Researcher: The target is a Pseudomonas methylated-DNA--protein-cysteine methyltransferase-related protein.

Target sequence: MNCDPSPTQTPADIRREALYSTLMQVPAGSVVTYGQLAGLAGLGRAARWVGRTLSQLPEGSRLPWHRVVAAGGRISLPAGSPSGDEQRARLRDEGLSIVNNRVDIQRHGWRPIEHYG

Starting nanobody, numbered sequentially along the chain: QVQLVESGGGLVQAGGSLRLSCAASGRTSIIKHIGWFRRAPGKEREFVATIRWKDGSEFYTDSVKGRFTISRDHAKNTVSLQMNSLRPEDTAVYYCAAHKGWILGLDDEDWDYWGQGTRVTVSA

This is the structural model for those sequences.
């Protein structure tokens, strides 16, 4: 099998692909925090970078960005904003309640099985 | 690359009005949001208002709702901020900013392009 000595992707491309692959696994009715998502994607402590990267998604993206919340289940995108209202509507459609701008992350937090590797 | 140039700042008495303008040039087709941030003396830069270019959806920070109106002009590639009922606490340097992503970000680190700012001073 041929081994290409030159990389064909930038480090940023690799990080984005890891983030997207991990995010696609979050099922309906579950949420993760920005920091948890970074950790699960192998990106270390990169919560800020995750948030910025998701903010760059194009219109019509099929990535479940609405399932990503801040620490404690807080929704960072404000109510009344187009993206903030969309996120809240989609979470409610998936069976999550939003109380005081939080989802119950203890109940709805995604806990993938890491040992089945 | 995108360039943003603000205009319309100045000195105005409390209760007065001022209209800021932001002219966008360059590869503007990649821009999804244009908006305004401001930096008051001694404070961090904060979000003020935005308009999503494609559908005209507006969003405002709470302290300016009902007083400020953001609008767009497709023919001129400009965004305006009409500021009415101005208060001394609205005194700041106002920055036009542009964001490439569809998902709205309210932190200044989420925005891709910035103007140099225009000063607004509201006297008591």
């Amino acid at each position: 099998m041929n081994c290409d000595p030159s990389p064909t992707q930038t480090p940023a491309d690799i990080r984005r692909e890891a983030l997207y692959s991990t995010l696609m696994q979050v099922p309906a009715g579950s949420v993760v925090t920005y920091g948890q998502l970074a950790g699960l994607a192998g990106l270390g402590r990169a919560a800020r970078w995750v948030g910025r990267t998701l903010s760059q998604l194009p219109e019509g993206s099929r990535l479940p960005w609405h399932r990503v919340v801040a620490a404690g289940g807080r929704i960072s995108l404000p109510a009344g904003s187009p993206s903030g209202d969309e996120q809240r509507a989609r979470l409610r459609d998936e069976g999550l309640s939003i109380v005081n701008n939080r989802v119950d992350i203890q109940r709805h937090g995604w806990r993938p099985i890491e040992h089945y590797g | 690359q995108v360039q943003l140039v603000e205009s319309g700042g100045g000195l105005v008495q409390a209760g007065g009005s001022l209209r800021l303008s932001c002219a966008a040039s360059g590869r503007t087709s990649i821009i999804k949001h244009i908006g305004w941030f401001r930096r008051a003396p001694g404070k961090e830069r904060e979000f003020v208002a935005t308009i999503r270019w494609k559908d005209g959806s507006e969003f405002y920070t709470d302290s300016v709702k009902g007083r400020f109106t953001i609008s767009r002009d497709h023919a001129k590639n400009t965004v305006s901020l009409q500021m009415n009922s101005l208060r001394p606490e609205d005194t700041a340097v106002y920055y036009c900013a542009a964001h490439k992503g569809w998902i709205l970000g309210l932190d200044d680190e989420d925005w891709d392009y910035w103007g140099q700012g225009t000063r607004v001073t509201v006297s008591a």

Modeller: All structures and binding outcomes here are predicted, not measured.

Researcher: What does I to N at position 103, in the binder's CDR3, do?

Modeller: It is predicted to bind worse. I103 rests against the target's S55 and W65, and with asparagine the binder cannot be placed reliably. That patch probably prefers a nonpolar side chain.

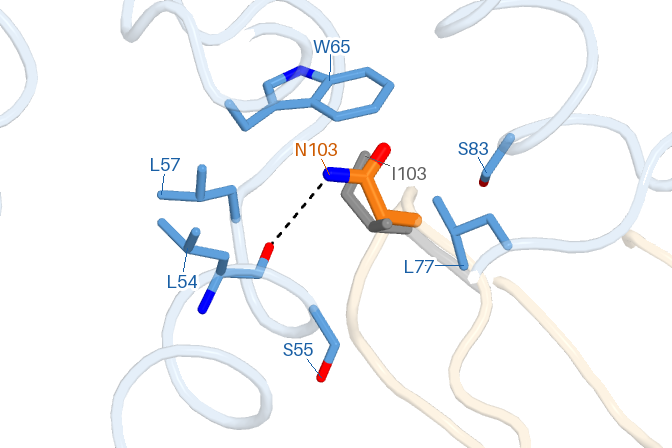
I to N at position 103, with the old side chain gray, the new one orange, and target L54, S55, L57, W65, L77 and S83 blue. These views use one predicted model apiece and draw its polar contacts as dashes; only those that persist from model to model count as bonds in the text.

Researcher: And K to Y at position 54, in CDR2?

Modeller: Predicted affinity decreases sharply. The binder's K54 forms a salt bridge with target E59, which neutral tyrosine cannot replace. The variant has no dependable modelled position, suggesting that the charge pair matters.

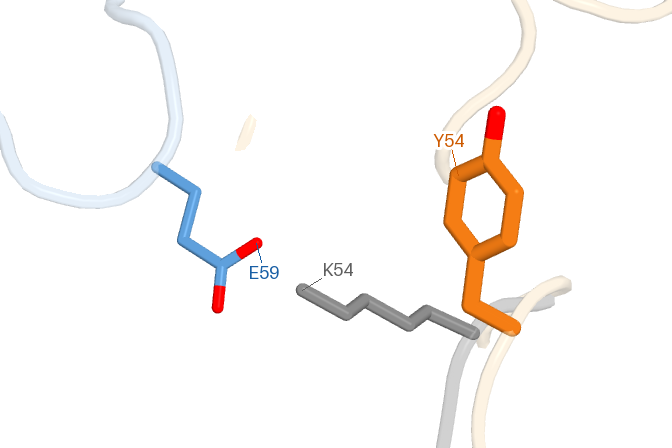
K to Y at position 54 beside target E59, with the variant overlaid on the earlier design's pose.

Researcher: What about L to H at position 104, in CDR3?

Modeller: It is predicted to be harmless, with no real gain. The backbone hydrogen bond to target S83 persists. Histidine adds a hydrogen bond to target S81 and lies along S81 to S83, while binder I103 reaches target L57, but these additions apparently count for little. The starting design remains the current lead.

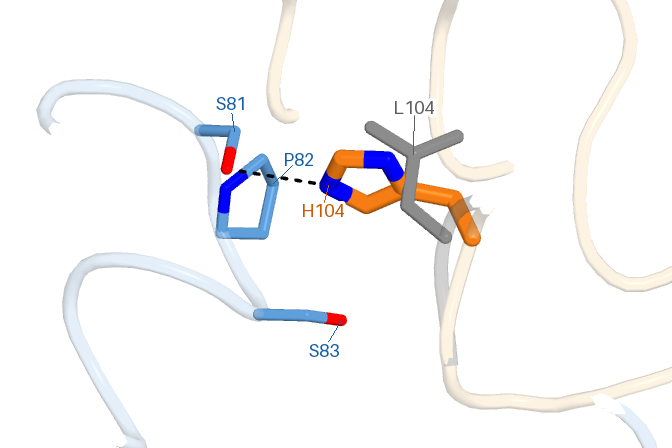
L to H at position 104, with target S81, P82 and S83.

Researcher: How does D to R at position 107, also in CDR3, fare?

Modeller: The calculation favors it, and it becomes the current lead. D107 only grazes target R48, and arginine puts another positive charge close to that residue. Like charges normally repel, so the contacts do not explain the gain.

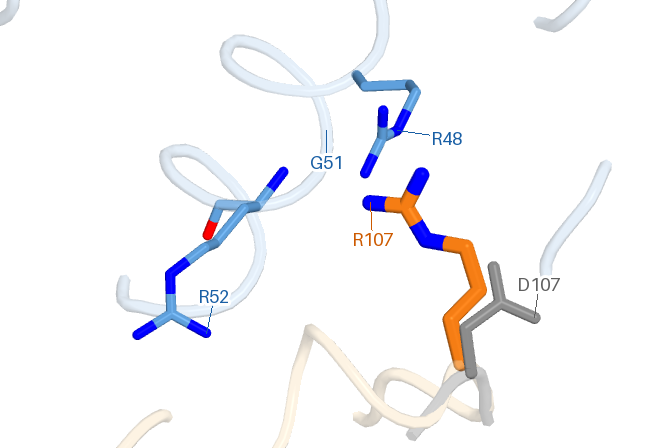
D to R at position 107, with target R48, G51 and R52.

Researcher: What follows from W to D at position 102, in CDR3?

Modeller: It is predicted to bind far worse. W102 shares a backbone hydrogen bond with target L57 and lies against P58 and E59. With aspartate, no reliable complex emerges. Losing the broad ring and bringing a negative charge near E59 may both hurt.

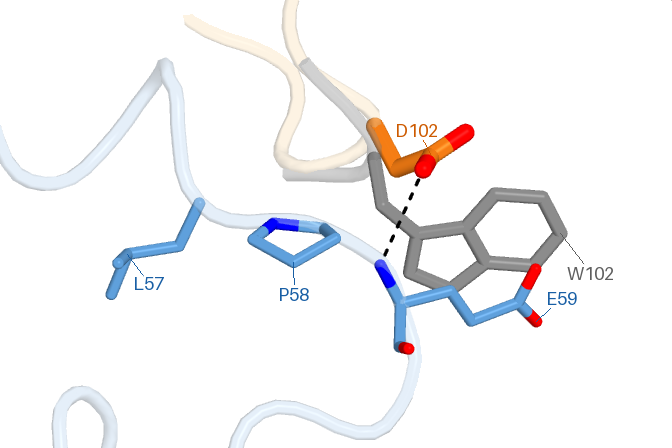
W to D at position 102, with target L57, P58 and E59.

Researcher: This step pairs L to A at position 106 with E to D at position 109, both in CDR3. What happens?

Modeller: Predicted affinity decreases. Alanine still touches target P78, and aspartate keeps the salt bridge to target R48 and the backbone hydrogen bond to target R52. The shorter side chains may fit less well, but neither mutation can be blamed alone.

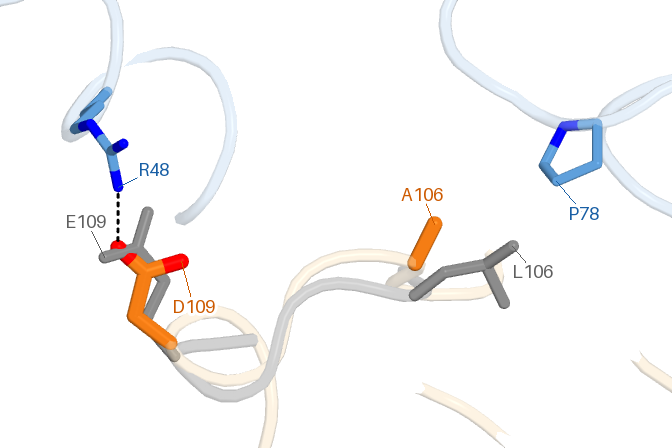
L to A at position 106 and E to D at position 109, with target R48 and P78.

Researcher: And D to N at position 110, in CDR3?

Modeller: The calculation disfavors it. Both residues lightly brush target R52, S55 and Q56, and asparagine also grazes G51. Removing a negative charge near the target's R52 is a plausible cost.

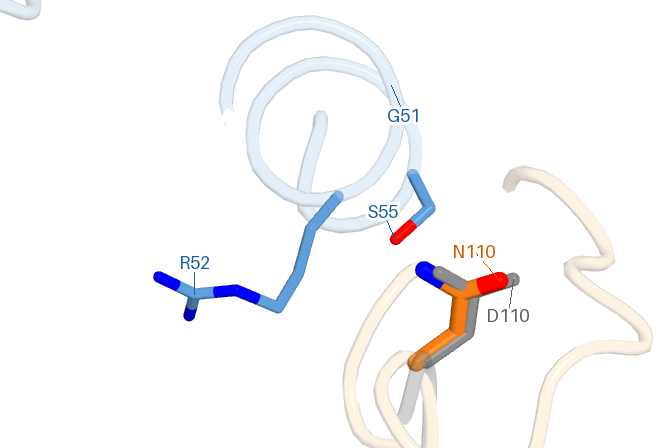
D to N at position 110, with target G51, R52 and S55.

Researcher: What about F to N at position 59, in CDR2, with K to Y at position 100, in CDR3?

Modeller: Together they are predicted to be very harmful. F59 covers target P78, G80 and S81, whereas K100 only skims target Q56. The variant's placement is uncertain. Lost aromatic packing could be responsible, but the mutations are not separated.

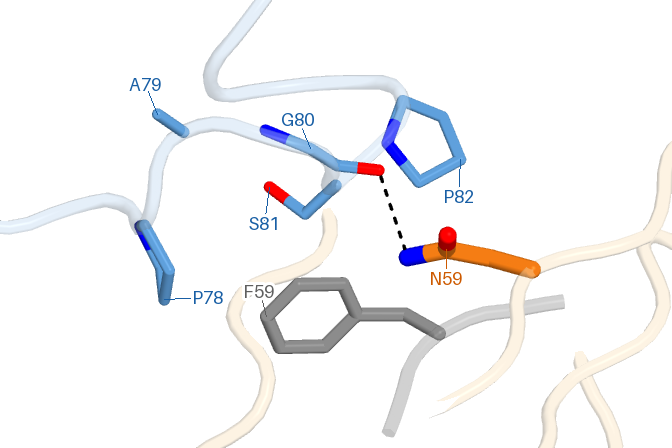
F to N at position 59, with target P78 through S81 and neighbouring P82.

Researcher: How does I to N at position 103 fare with R107 present?

Modeller: It is predicted to bind worse than the current lead. Asparagine touches target W65 and hydrogen-bonds to S83, but loses isoleucine's contact with S55. The polar bond seems a poor exchange for nonpolar packing.

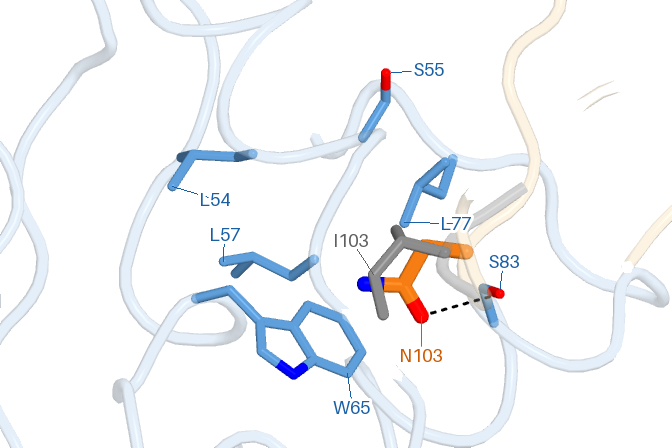
I to N at position 103, with target residues including S55, W65 and S83.

Researcher: Take H to Y at position 33, in CDR1, with L to M at position 104.

Modeller: Predicted affinity increases, and both mutations enter the current lead. H33 has no consistent partner, whereas the longer tyrosine hydrogen-bonds to target S83. M104 keeps the backbone bond to S83 and adds contact with target S81. This step alone cannot divide the credit.

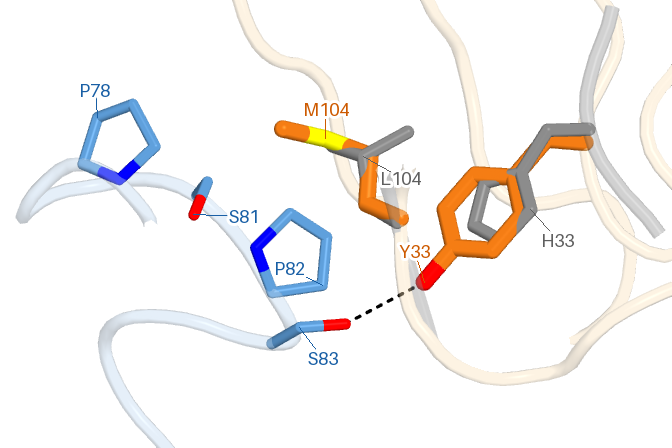
H to Y at position 33 and L to M at position 104, with target P78, S81, P82 and S83.

Researcher: What does M to N at position 104 do?

Modeller: Predicted affinity is about unchanged, so M104 stays. Contact with target S81 goes, and binder R107 loses both a hydrogen bond to target R48's backbone and its closeness to that residue's charge. The backbone bond to target S83 survives, which may explain the tolerance.

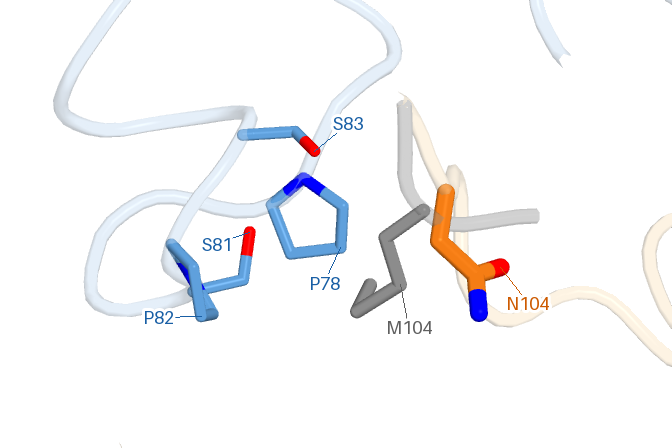
M to N at position 104, with target P78, S81, P82 and S83.

Researcher: And M to L at position 104?

Modeller: It is predicted to be harmless, leaving the current lead in place. Leucine keeps the backbone bond to target S83 but not the S81 contact. This points to binder Y33 as the source of the earlier gain, although its own hydrogen bond to S83 disappears here without evident cost.

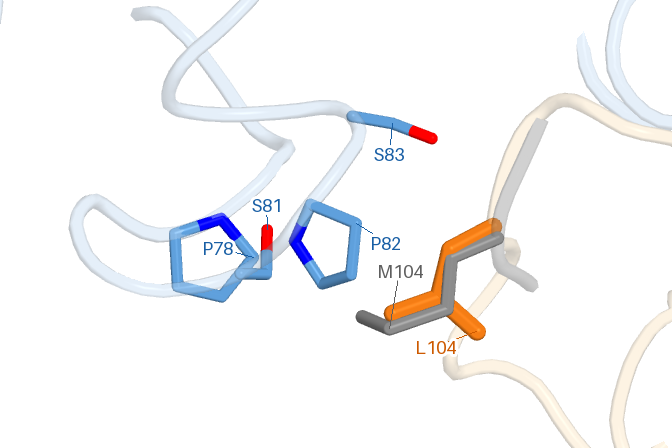
M to L at position 104, with target P78, S81, P82 and S83.

Researcher: What comes of G to T at position 105, in CDR3?

Modeller: It is predicted to bind better and becomes the current lead. Glycine has no lasting contact, while threonine settles against target S55, perhaps filling spare room. Binder D110 also gains contact with target R52, while binder Y33 loses its hydrogen bond to target S83.

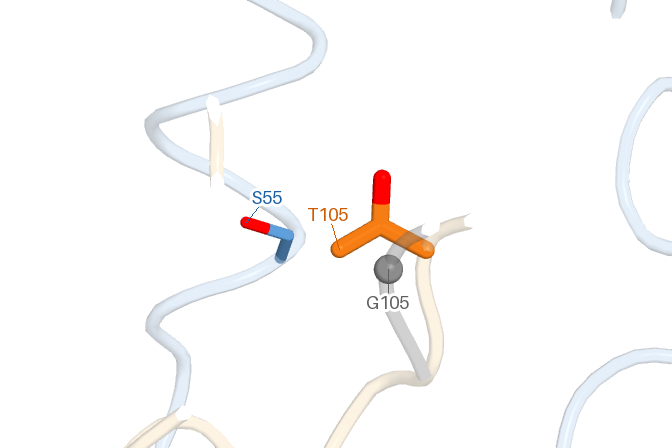
G to T at position 105, with target S55.

Researcher: How about W to R at position 111, in CDR3?

Modeller: The mutation is predicted to be harmful. Either residue only grazes target R52, but binder S57 loses contact with target P82, T105 with target S55, and R107 its hydrogen bond to target R48's backbone. Tryptophan may therefore support the binder's shape.

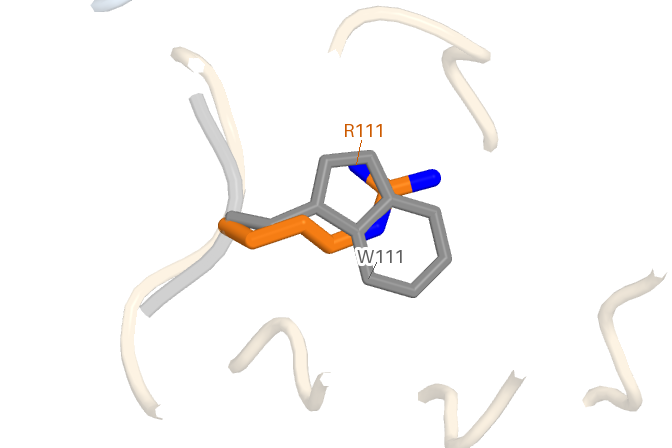
W to R at position 111, with no target residue near enough to draw.

Researcher: And Y to S at position 33?

Modeller: Predicted affinity decreases greatly. Y33 only brushes target P82 and S83, and serine makes no regular contact. Elsewhere, binder R52, M104 and R107 lose their packing against target P82, S81 and R48, respectively. The ring may brace its neighbours.

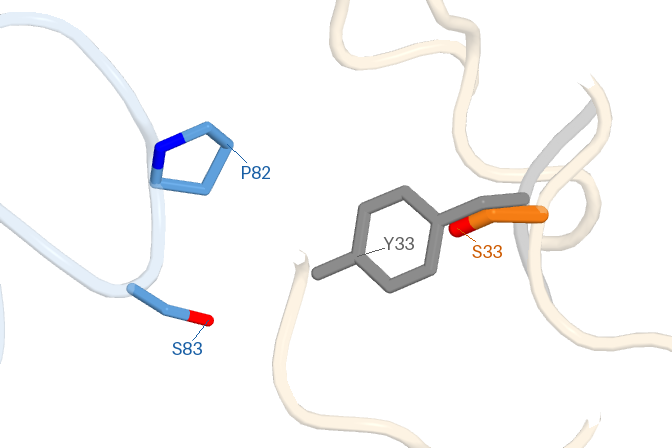
Y to S at position 33, with target P82 and S83.

Researcher: What about Y to H at position 33 with W to F at position 102?

Modeller: The calculation strongly disfavors the pair. Histidine gives up the light contacts with target P82 and S83. Phenylalanine retains the backbone bond to target L57 and contact with E59, but loses P58, and binder R107 stops resting against target R48. Either smaller ring could contribute.

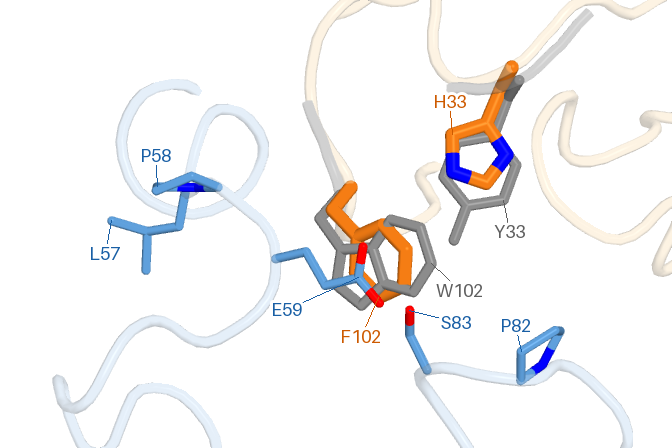
Y to H at position 33 and W to F at position 102, with target L57, P58, E59, P82 and S83.

Researcher: Which design ranks highest overall?

Modeller: The one carrying Y33, M104, T105 and R107. It is predicted to bind far better than the start, with a confidently modelled interface.

Its sequence: QVQLVESGGGLVQAGGSLRLSCAASGRTSIIKYIGWFRRAPGKEREFVATIRWKDGSEFYTDSVKGRFTISRDHAKNTVSLQMNSLRPEDTAVYYCAAHKGWIMTLRDEDWDYWGQGTRVTVSA

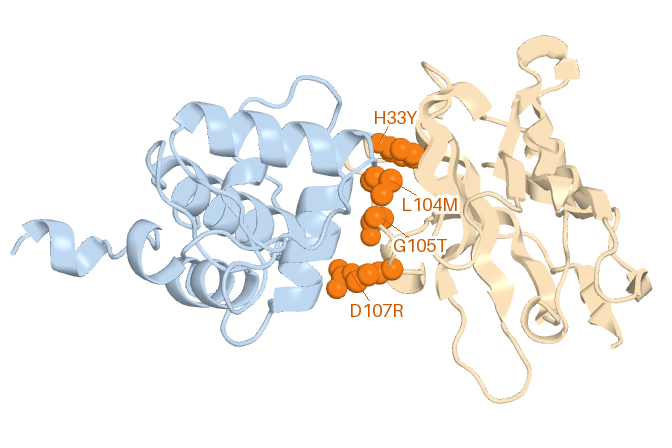
The whole final complex, with the target pale blue, the binder pale orange and side chains that differ from the start as orange spheres.

Researcher: What does this target want from a binder?

Modeller: The predictions favor a CDR3 with a large aromatic at 102 against target P58 and E59, a nonpolar residue at 103 against target L54, S55 and W65, and threonine over glycine at 105. Binder F59 and L106 cover target P78, though each is only changed in a pair. Position 104 bonds through its backbone and tolerates varied side chains.

Charge pairs complete the modelled interface: binder K54 with target E59, and binder E109 and D112 with target R48 and R52, respectively. Aspartate is preferred at binder position 110, yet arginine is favored at 107, so charge matching alone is an incomplete guide.

The predictions argue against small polar residues at 102 and 103, against losing the charges at 54 and 110, and against stripping the rings from the binder's Y33 and W111, which seem to matter despite scant direct contact.